Designing a minibinder against a Bacillus DUF1798 family protein

Target sequence: MSEYKKLYDFTKDLLEAAVKAYARFEEIKESKTDADFYKEVKPFVDETAKLTDQWKKAAIDWITKEKPRNFHKKQIEDCSKNIEMISIQAFFSITSRKRFIDHFQSVRFLLTGLLMELESKK

Starting binder, 68 residues: SEELKRRHDAYLRRYSADPMRYALLMALKFTATGEERAAIEAANEDELRAMLVDYFAREKEEGNDIND

In silico complex, binder last:
């Protein structure tokens, strides 16, 4: 577990970030009040991007070393794209609800599956 | 569709160029070509608003993401 503790922690934190983005997306879609760009949006997106980079490196390293049956590099790359996309799009009310929710569900599915995989392989 | 684009453009007038450019560059970080990134970097406010409408408001067709 300690060998992959960083990956597990990054995955958990990234899932929390994605859930926060979804909650803000729903609030902003219902509200006409936008988030403050410099006080809220940019800090959240910058922090999420840093976490995504750390997670991607750790996840790809894990896949390379352990060659898990149900996880591949392309899924990690696609999830990284979707996470960074939704982290900023959540704050713009013009964002398509269908497109946002599709990307969020893809992110949630992969990250929860990875957490389960890491727990089961202790 | 054109009327919805006009409404979105009017909404986006509340933002200056810097927030709009940042949003495009972050949303397209992994999908934009070098040419697309250069266009975003050089874009004026009107162009940035049009890009934001195009990239953020567009719905997927047949499960594919339509990026320009």
């Amino acid at each position: 577990m300690s060998e992959y503790k960083k990956l597990y922690d990054f995955t958990k934190d990234l899932l929390e970030a994605a859930v926060k983005a979804y909650a803000r997306f729903e609030e902003i879609k219902e509200s006409k009040t936008d988030a403050d760009f410099y006080k809220e949006v940019k800090p959240f997106v910058d922090e999420t991007a840093k976490l995504t980079d750390q997670w991607k490196k750790a996840a790809i390293d894990w896949i390379t070393k352990e060659k898990p049956r149900n996880f591949h590099k392309k899924q990690i790359e696609d999830c990284s794209k979707n996470i960074e996309m939704i982290s900023i799009q959540a704050f713009f009310s013009i964002t398509s609800r269908k497109r946002f929710i599709d990307h969020f569900q893809s992110v949630r599915f992969l990250l929860t599956g990875l957490l389960m995989e890491l727990e089961s392989k202790k | 569709s054109e009327e919805l684009k006009r409404r979105h453009d009017a909404y986006l007038r509340r933002y200056s160029a810097d927030p709009m450019r940042y949003a495009l560059l972050m949303a397209l970080k992994f999908t934009a070509t070098g040419e697309e990134r250069a266009a975003i970097e050089a874009a004026n406010e009107d162009e940035l608003r049009a890009m934001l409408v195009d990239y953020f408001a567009r719905e997927k067709e047949e499960g594919n993401d339509i990026n320009d």

The target site spans helices and loops. It has hydrophobic side chains (Phe37, Val45, Ile88, Phe92, Ile94) among acidic (Asp34, Asp46, Glu84) and basic ones (Lys29, Lys81, Arg99).

None of these binders has been made or assayed; all structures and outcomes are computed. Each candidate changes the reference, the best binder so far, and is compared with it.

1. Q: What do D18N, F56M and N67L do to the starting binder? A: Predicted affinity is much lower, and no reliable binding pose emerges. In the reference, binder Phe56 lies against target Gln89, Phe92 and Ile94, while the other two positions make little or no contact. Losing the ring is a plausible cause, but it is not isolated.

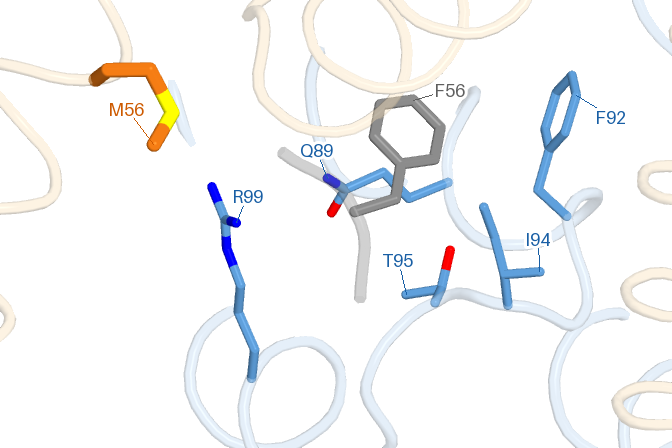
F56M overlaid on the earlier pose, with the old side chain gray, the new one orange, and target Gln89, Phe92, Ile94, Thr95 and Arg99 blue. In every panel, a dashed line is a polar contact in that particular model; the text goes by what most predictions agree on, which may be fewer bonds.

2. Q: How does E62A fare? A: It is strongly disfavored by the calculation, which cannot place the binder with confidence. Binder Glu62, in helix 4, has no lasting target contact, so the contacts do not explain this.

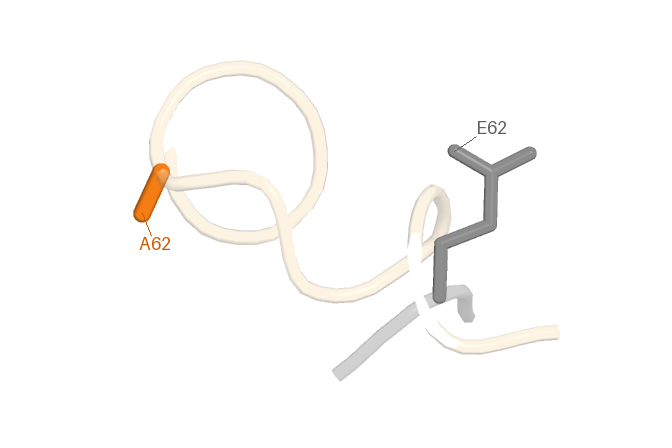
E62A overlaid on the earlier pose, with no target residue near enough to draw.

3. Q: What follows from H8M, Y22D and K29R? A: A weaker binder is expected. Binder positions 8 and 29 keep their partners. Binder Tyr22 rests on target Phe37, Lys42, Val45 and Ile88 and hydrogen-bonds to Asp46; aspartate keeps only Phe37 and bonds to target Tyr38 as the pose shifts. The short acid probably covers this surface poorly.

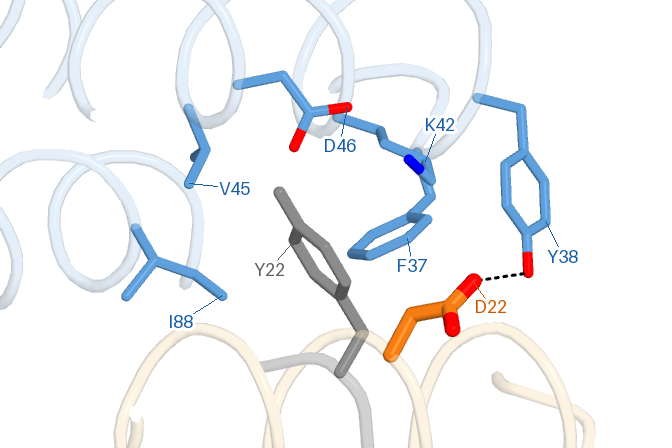
Y22D with target Phe37, Tyr38, Lys42, Val45, Asp46 and Ile88.

4. Q: What is the effect of D18E? A: Predicted affinity is about the same. Binder Asp18 only grazes target Tyr38, whereas the longer glutamate packs against it and forms a hydrogen bond. Binder Lys29 loses its salt bridge to target Asp53, perhaps offsetting the gain. The starting binder remains the reference.

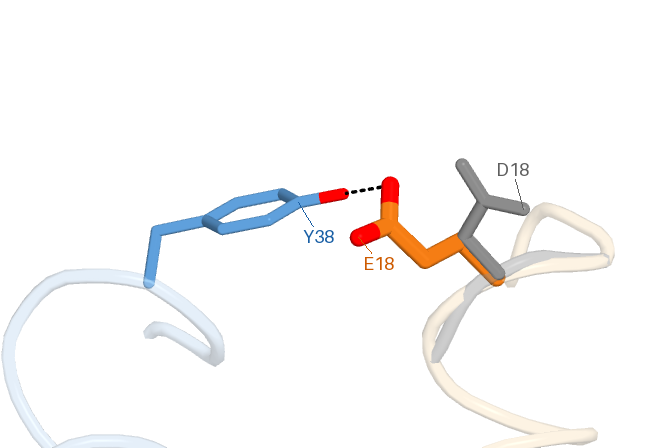
D18E with target Tyr38.

5. Q: How do M20L, A27L and N64G fare? A: Predicted affinity is higher, and all three changes enter the reference. In helix 2, binder Ala27 scarcely reaches the target, while leucine packs against target Ile88 and Gln89. Binder positions 20 and 64 make no steady contact before or after. The added nonpolar packing may help, but no change is isolated. The pose also shifts, bringing binder Arg7 to the target backbone.

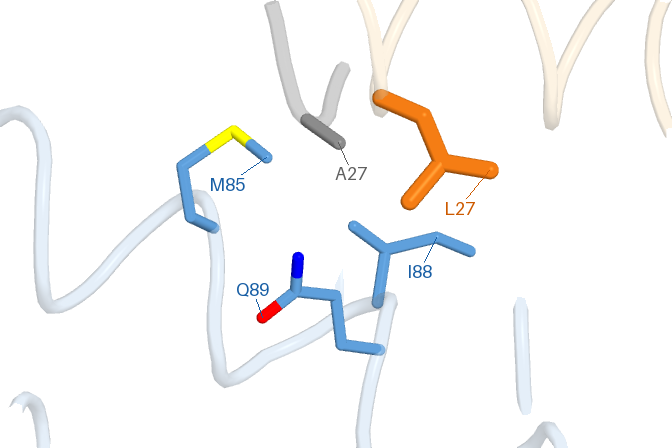
A27L with target Met85, Ile88 and Gln89.

6. Q: What does R14N do? A: The calculation shows no clear preference, and the reference stays. Binder Arg14 gives up its salt bridge to target Asp34, which asparagine hardly reaches. Binder Tyr11 gains hydrogen bonds to target Asp34 and the Ser93 backbone, possibly compensating.

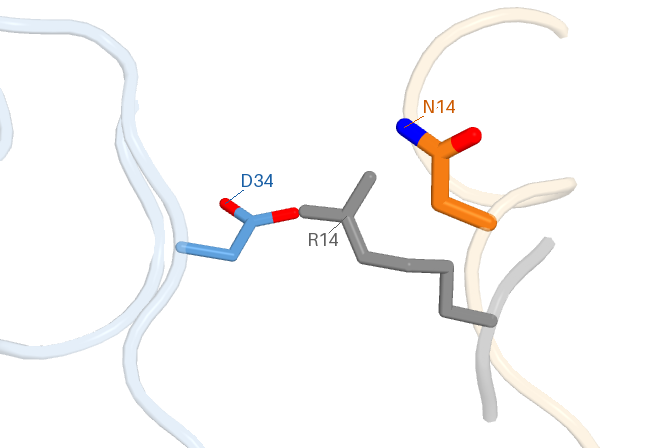
R14N with target Asp34.

7. Q: What comes of R7Y, L27Q and E59Q? A: This candidate is expected to be a much weaker binder. Binder position 7 trades hydrogen bonds to target Ile28, Lys29 and Ser31 for contact with Ile94. Binder Gln27 keeps leucine's partners and bonds to target Gln89, while binder Gln59 bonds to the target Ser96 backbone. A polar amide beside target Ile88 may be costly, but the contacts give no clear explanation.

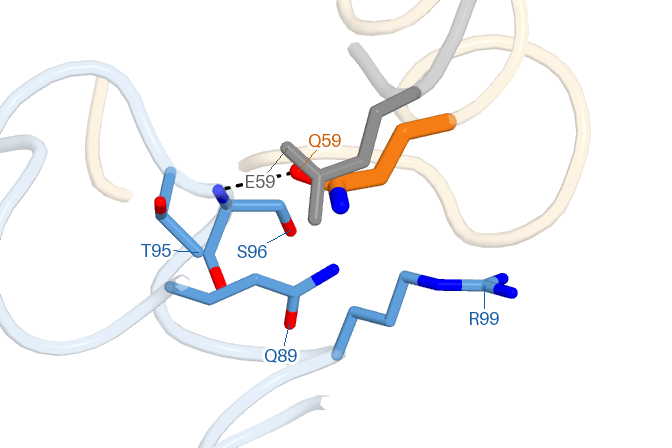
E59Q with target Gln89, Thr95, Ser96 and Arg99.

8. Q: What happens with Y11G, R14E and A23L? A: Predicted affinity is far lower. Binder Tyr11 loses its packing on target Asp34, Ala35 and Phe92, and binder position 14 its salt bridge to Asp34. The pose shifts, with binder Leu23 meeting target Phe37 and Phe92. The losses may outweigh that gain, and glycine may also loosen helix 1.

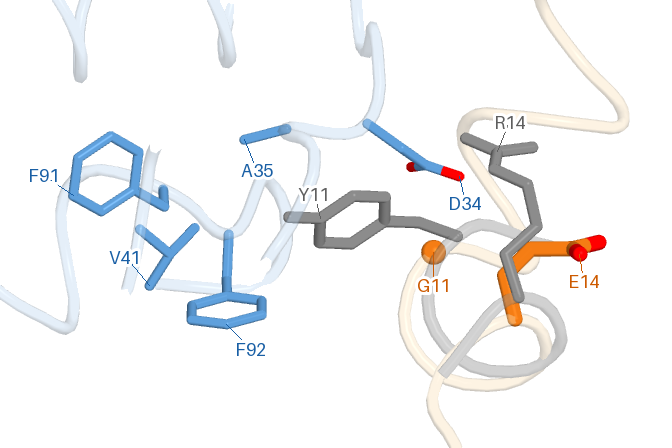
Y11G and R14E with target Asp34, Ala35, Val41, Phe91 and Phe92.

9. Q: How does the candidate with R7L, K29Y and F30K compare? A: The calculation heavily disfavors it and finds no dependable pose. In the reference, binder Arg7 supplies hydrogen bonds, binder Lys29 pairs with target Glu84, and binder Phe30 covers target Lys81, Glu84 and Met85. Losing the charge pair or putting lysine near target Lys81 could contribute.

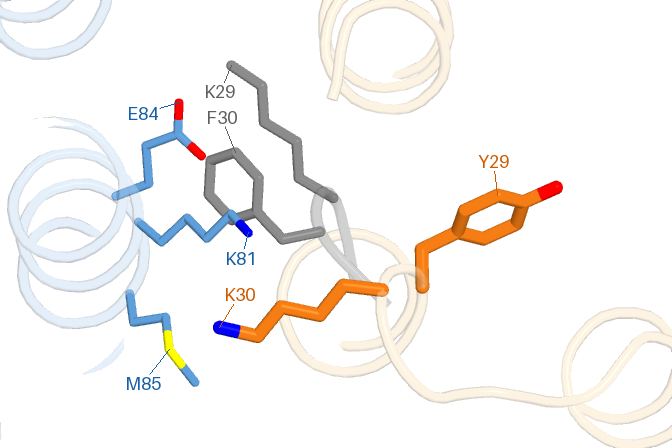
F30K and K29Y with target Lys81, Glu84 and Met85.

10. Q: What is the effect of F56R? A: A far weaker binder is expected. Binder Phe56 sits on target Phe92 and Ile94, but arginine ends up against target Asp46 in a shifted pose. This single change suggests that the hydrophobic patch suits an aromatic ring much better than a charged group.

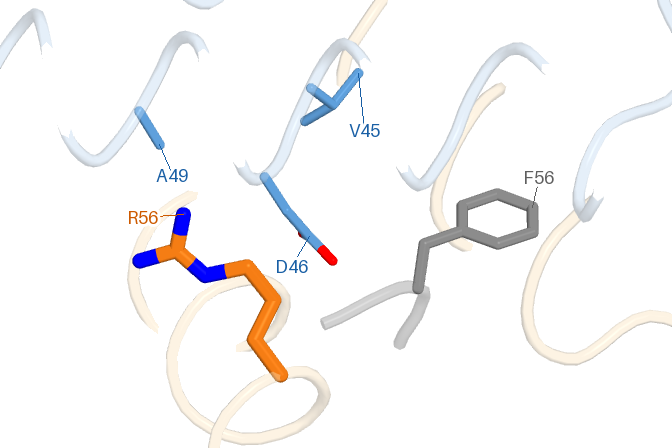
F56R with target Val45, Asp46 and Ala49, the old binder overlaid on the new pose.

11. Q: What do P19A, F30E and Y55T do? A: Predicted affinity is lower. Binder Ala19 keeps target Phe37 but loses Tyr38, and binder Thr55 lacks tyrosine's hydrogen bond to target Gln89. Binder Glu30 forms a salt bridge with target Lys56, but loses target Met85 and lies near Glu84, where like charges may repel.

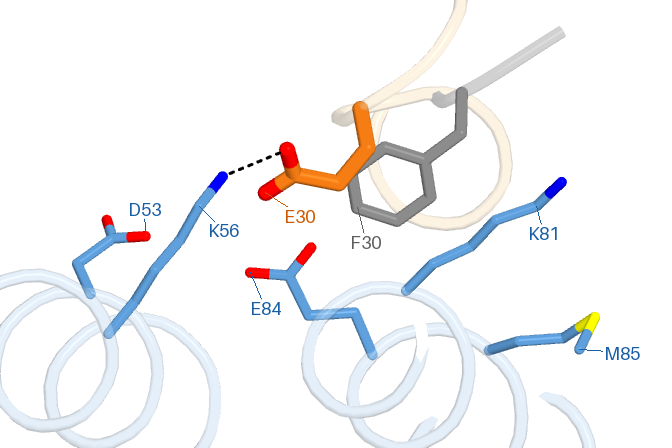
F30E with target Asp53, Lys56, Lys81, Glu84 and Met85.

12. Q: How do M26V, L27P and E59R fare? A: They are strongly disfavored by the calculation. The pose shifts, and binder Val26 still contacts target Val45 and Ile88, but binder Pro27 loses most of leucine's packing. Binder Arg59 bonds through the backbone to target Arg99 while bringing two positive charges together. Repulsion and proline's distortion of helix 2 are both plausible causes.

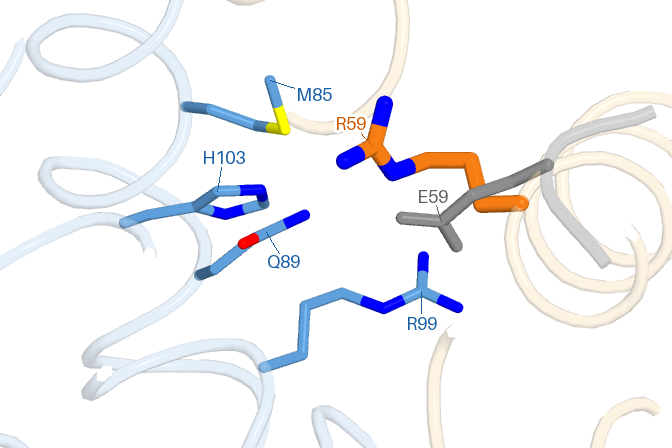
E59R with target Met85, Gln89, Arg99 and His103, the old binder overlaid on the new pose.

13. Q: What does R7L do alone? A: Predicted affinity is essentially unchanged, and the change is not kept. Binder Arg7 hydrogen-bonds to target Ser31 and the backbone of Ile28 and Lys29, whereas leucine makes no steady contact. Those bonds seem dispensable, perhaps because binder Tyr11 settles onto target Ser93 and Ile94.

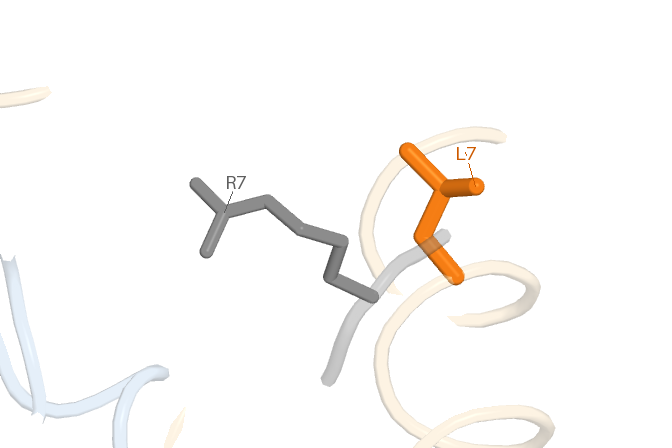
R7L, the old binder overlaid on the new pose, with no target residue near enough to draw.

14. Q: What follows from M26V, L27D and F30V? A: The candidate is expected to bind more weakly. In a shifted pose, binder Val26 retains methionine's partners, but binder Asp27 only brushes target Ile88 and Gln89. Binder Val30 keeps target Lys81 while losing Glu84 and Met85. Reduced nonpolar coverage is a likely reason.

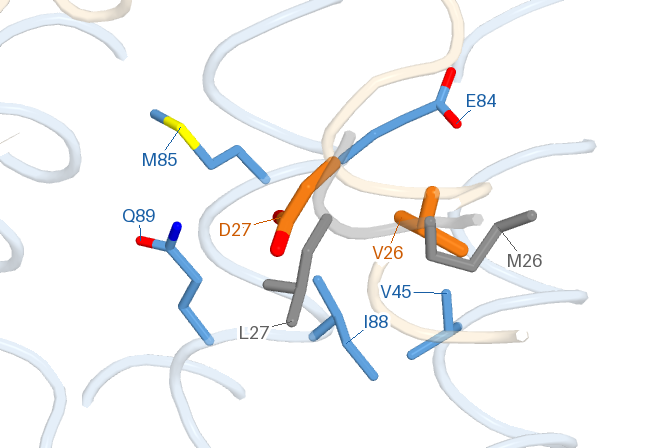
M26V and L27D with target Val45, Glu84, Met85, Ile88 and Gln89.

15. Q: How does E62A fare on the present reference? A: It is favored by the calculation and is carried forward. Binder Glu62 barely meets target Arg99, whereas alanine packs against it, and binder Tyr11 gains target Ser93 and Ile94. The same change is strongly disfavored in candidate 2, so its predicted effect depends on the background of M20L, A27L and N64G. A small side chain may allow closer approach only in that setting.

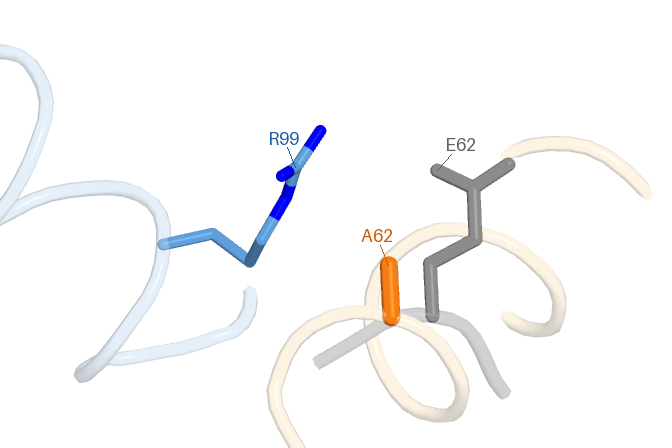
E62A with target Arg99.

16. Q: What happens with H8A? A: Binding is expected to be similar, and the reference stays. Binder His8 leans on target Ile94, which alanine hardly touches. That contact may be minor, or offset by new hydrogen bonds such as that from binder Tyr15 to target Asp34.

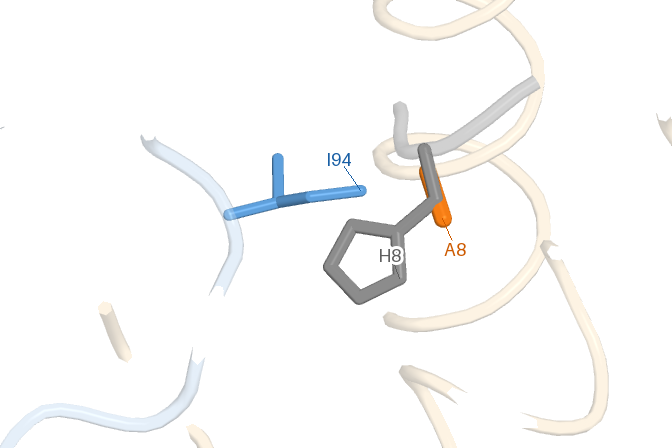
H8A with target Ile94.

17. Q: What comes of Y11V, F56H and E59Q? A: The result is lower predicted affinity. The pose shifts, and binder Val11 loses tyrosine's contacts with target Phe92, Ser93 and Ile94. Binder His56 keeps target Phe92 and Ile94 but loses Thr95. Binder position 59 exchanges its salt bridge with target Arg99 for a backbone hydrogen bond. Any of these losses could matter.

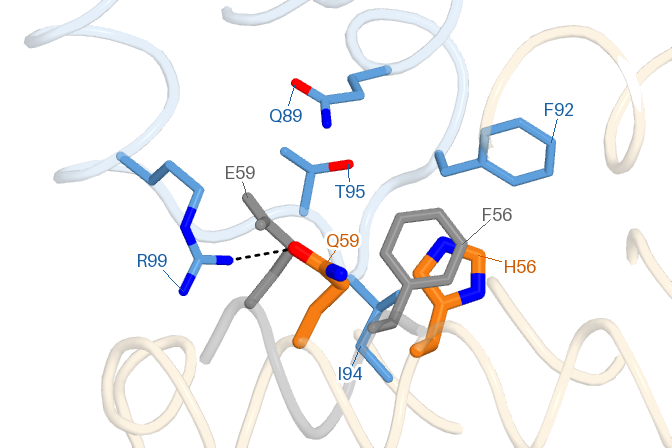
F56H and E59Q with target Gln89, Phe92, Ile94, Thr95 and Arg99.

18. Q: What do R14V, F30V and D68Y do? A: The calculation disfavors them by a wide margin. Binder Arg14 and Asp68 lose their salt bridges to target Asp34 and Lys29, respectively, and binder Val30 touches target Lys81 but no longer Glu84. Since R14N is tolerated in candidate 6, the lost Asp34 bridge alone is an unlikely explanation.

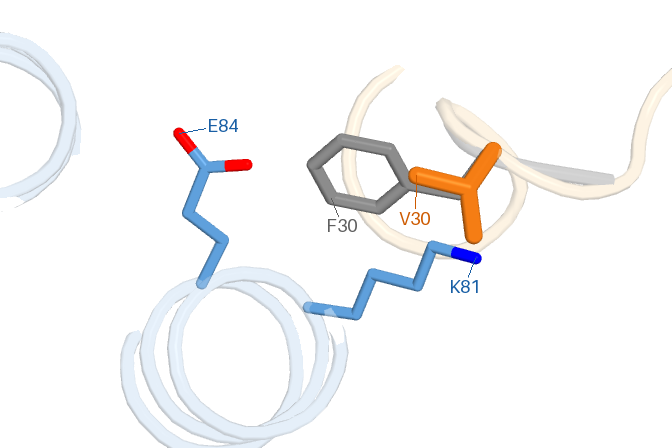
F30V with target Lys81 and Glu84.

The best design overall is candidate 15, which carries M20L, A27L, E62A and N64G. Its predicted affinity is far higher than that of the starting binder, and its interface is modelled with confidence.

Final sequence: SEELKRRHDAYLRRYSADPLRYALLMLLKFTATGEERAAIEAANEDELRAMLVDYFAREKEAGGDIND

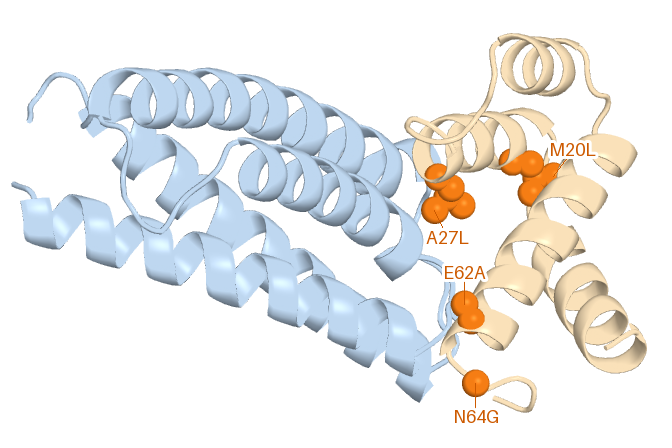
The final complex, with the target pale blue, the binder pale orange, and side chains that differ from the start as orange spheres.

The predictions favor a binder that covers target Phe92 and Ile94 with aromatic side chains. Binder Phe56 has the most direct support, while the evidence for Tyr11 comes from combined changes. Such combinations also suggest keeping binder Tyr22 across target Phe37, Val45 and Asp46, a nonpolar binder Leu27 beside Met26 on target Ile88, and binder Phe30 against target Lys81 and Glu84.

Around this core, the favored model pairs opposite charges: binder Arg14, Lys29, Glu59 and Asp68 with target Asp34, Glu84, Arg99 and Lys29, respectively. Alanine at binder position 62 is favored only with the other retained changes present. Binder positions 7, 8, 14 and 18 each tolerate the single change tried.

The calculation disfavors candidates that put charged or polar groups on the hydrophobic patches, shrink the central aromatics, place glycine or proline within the contacting helices, or bring like charges to target Glu84 or Arg99. Extra hydrogen bonds alone do not reliably raise predicted affinity.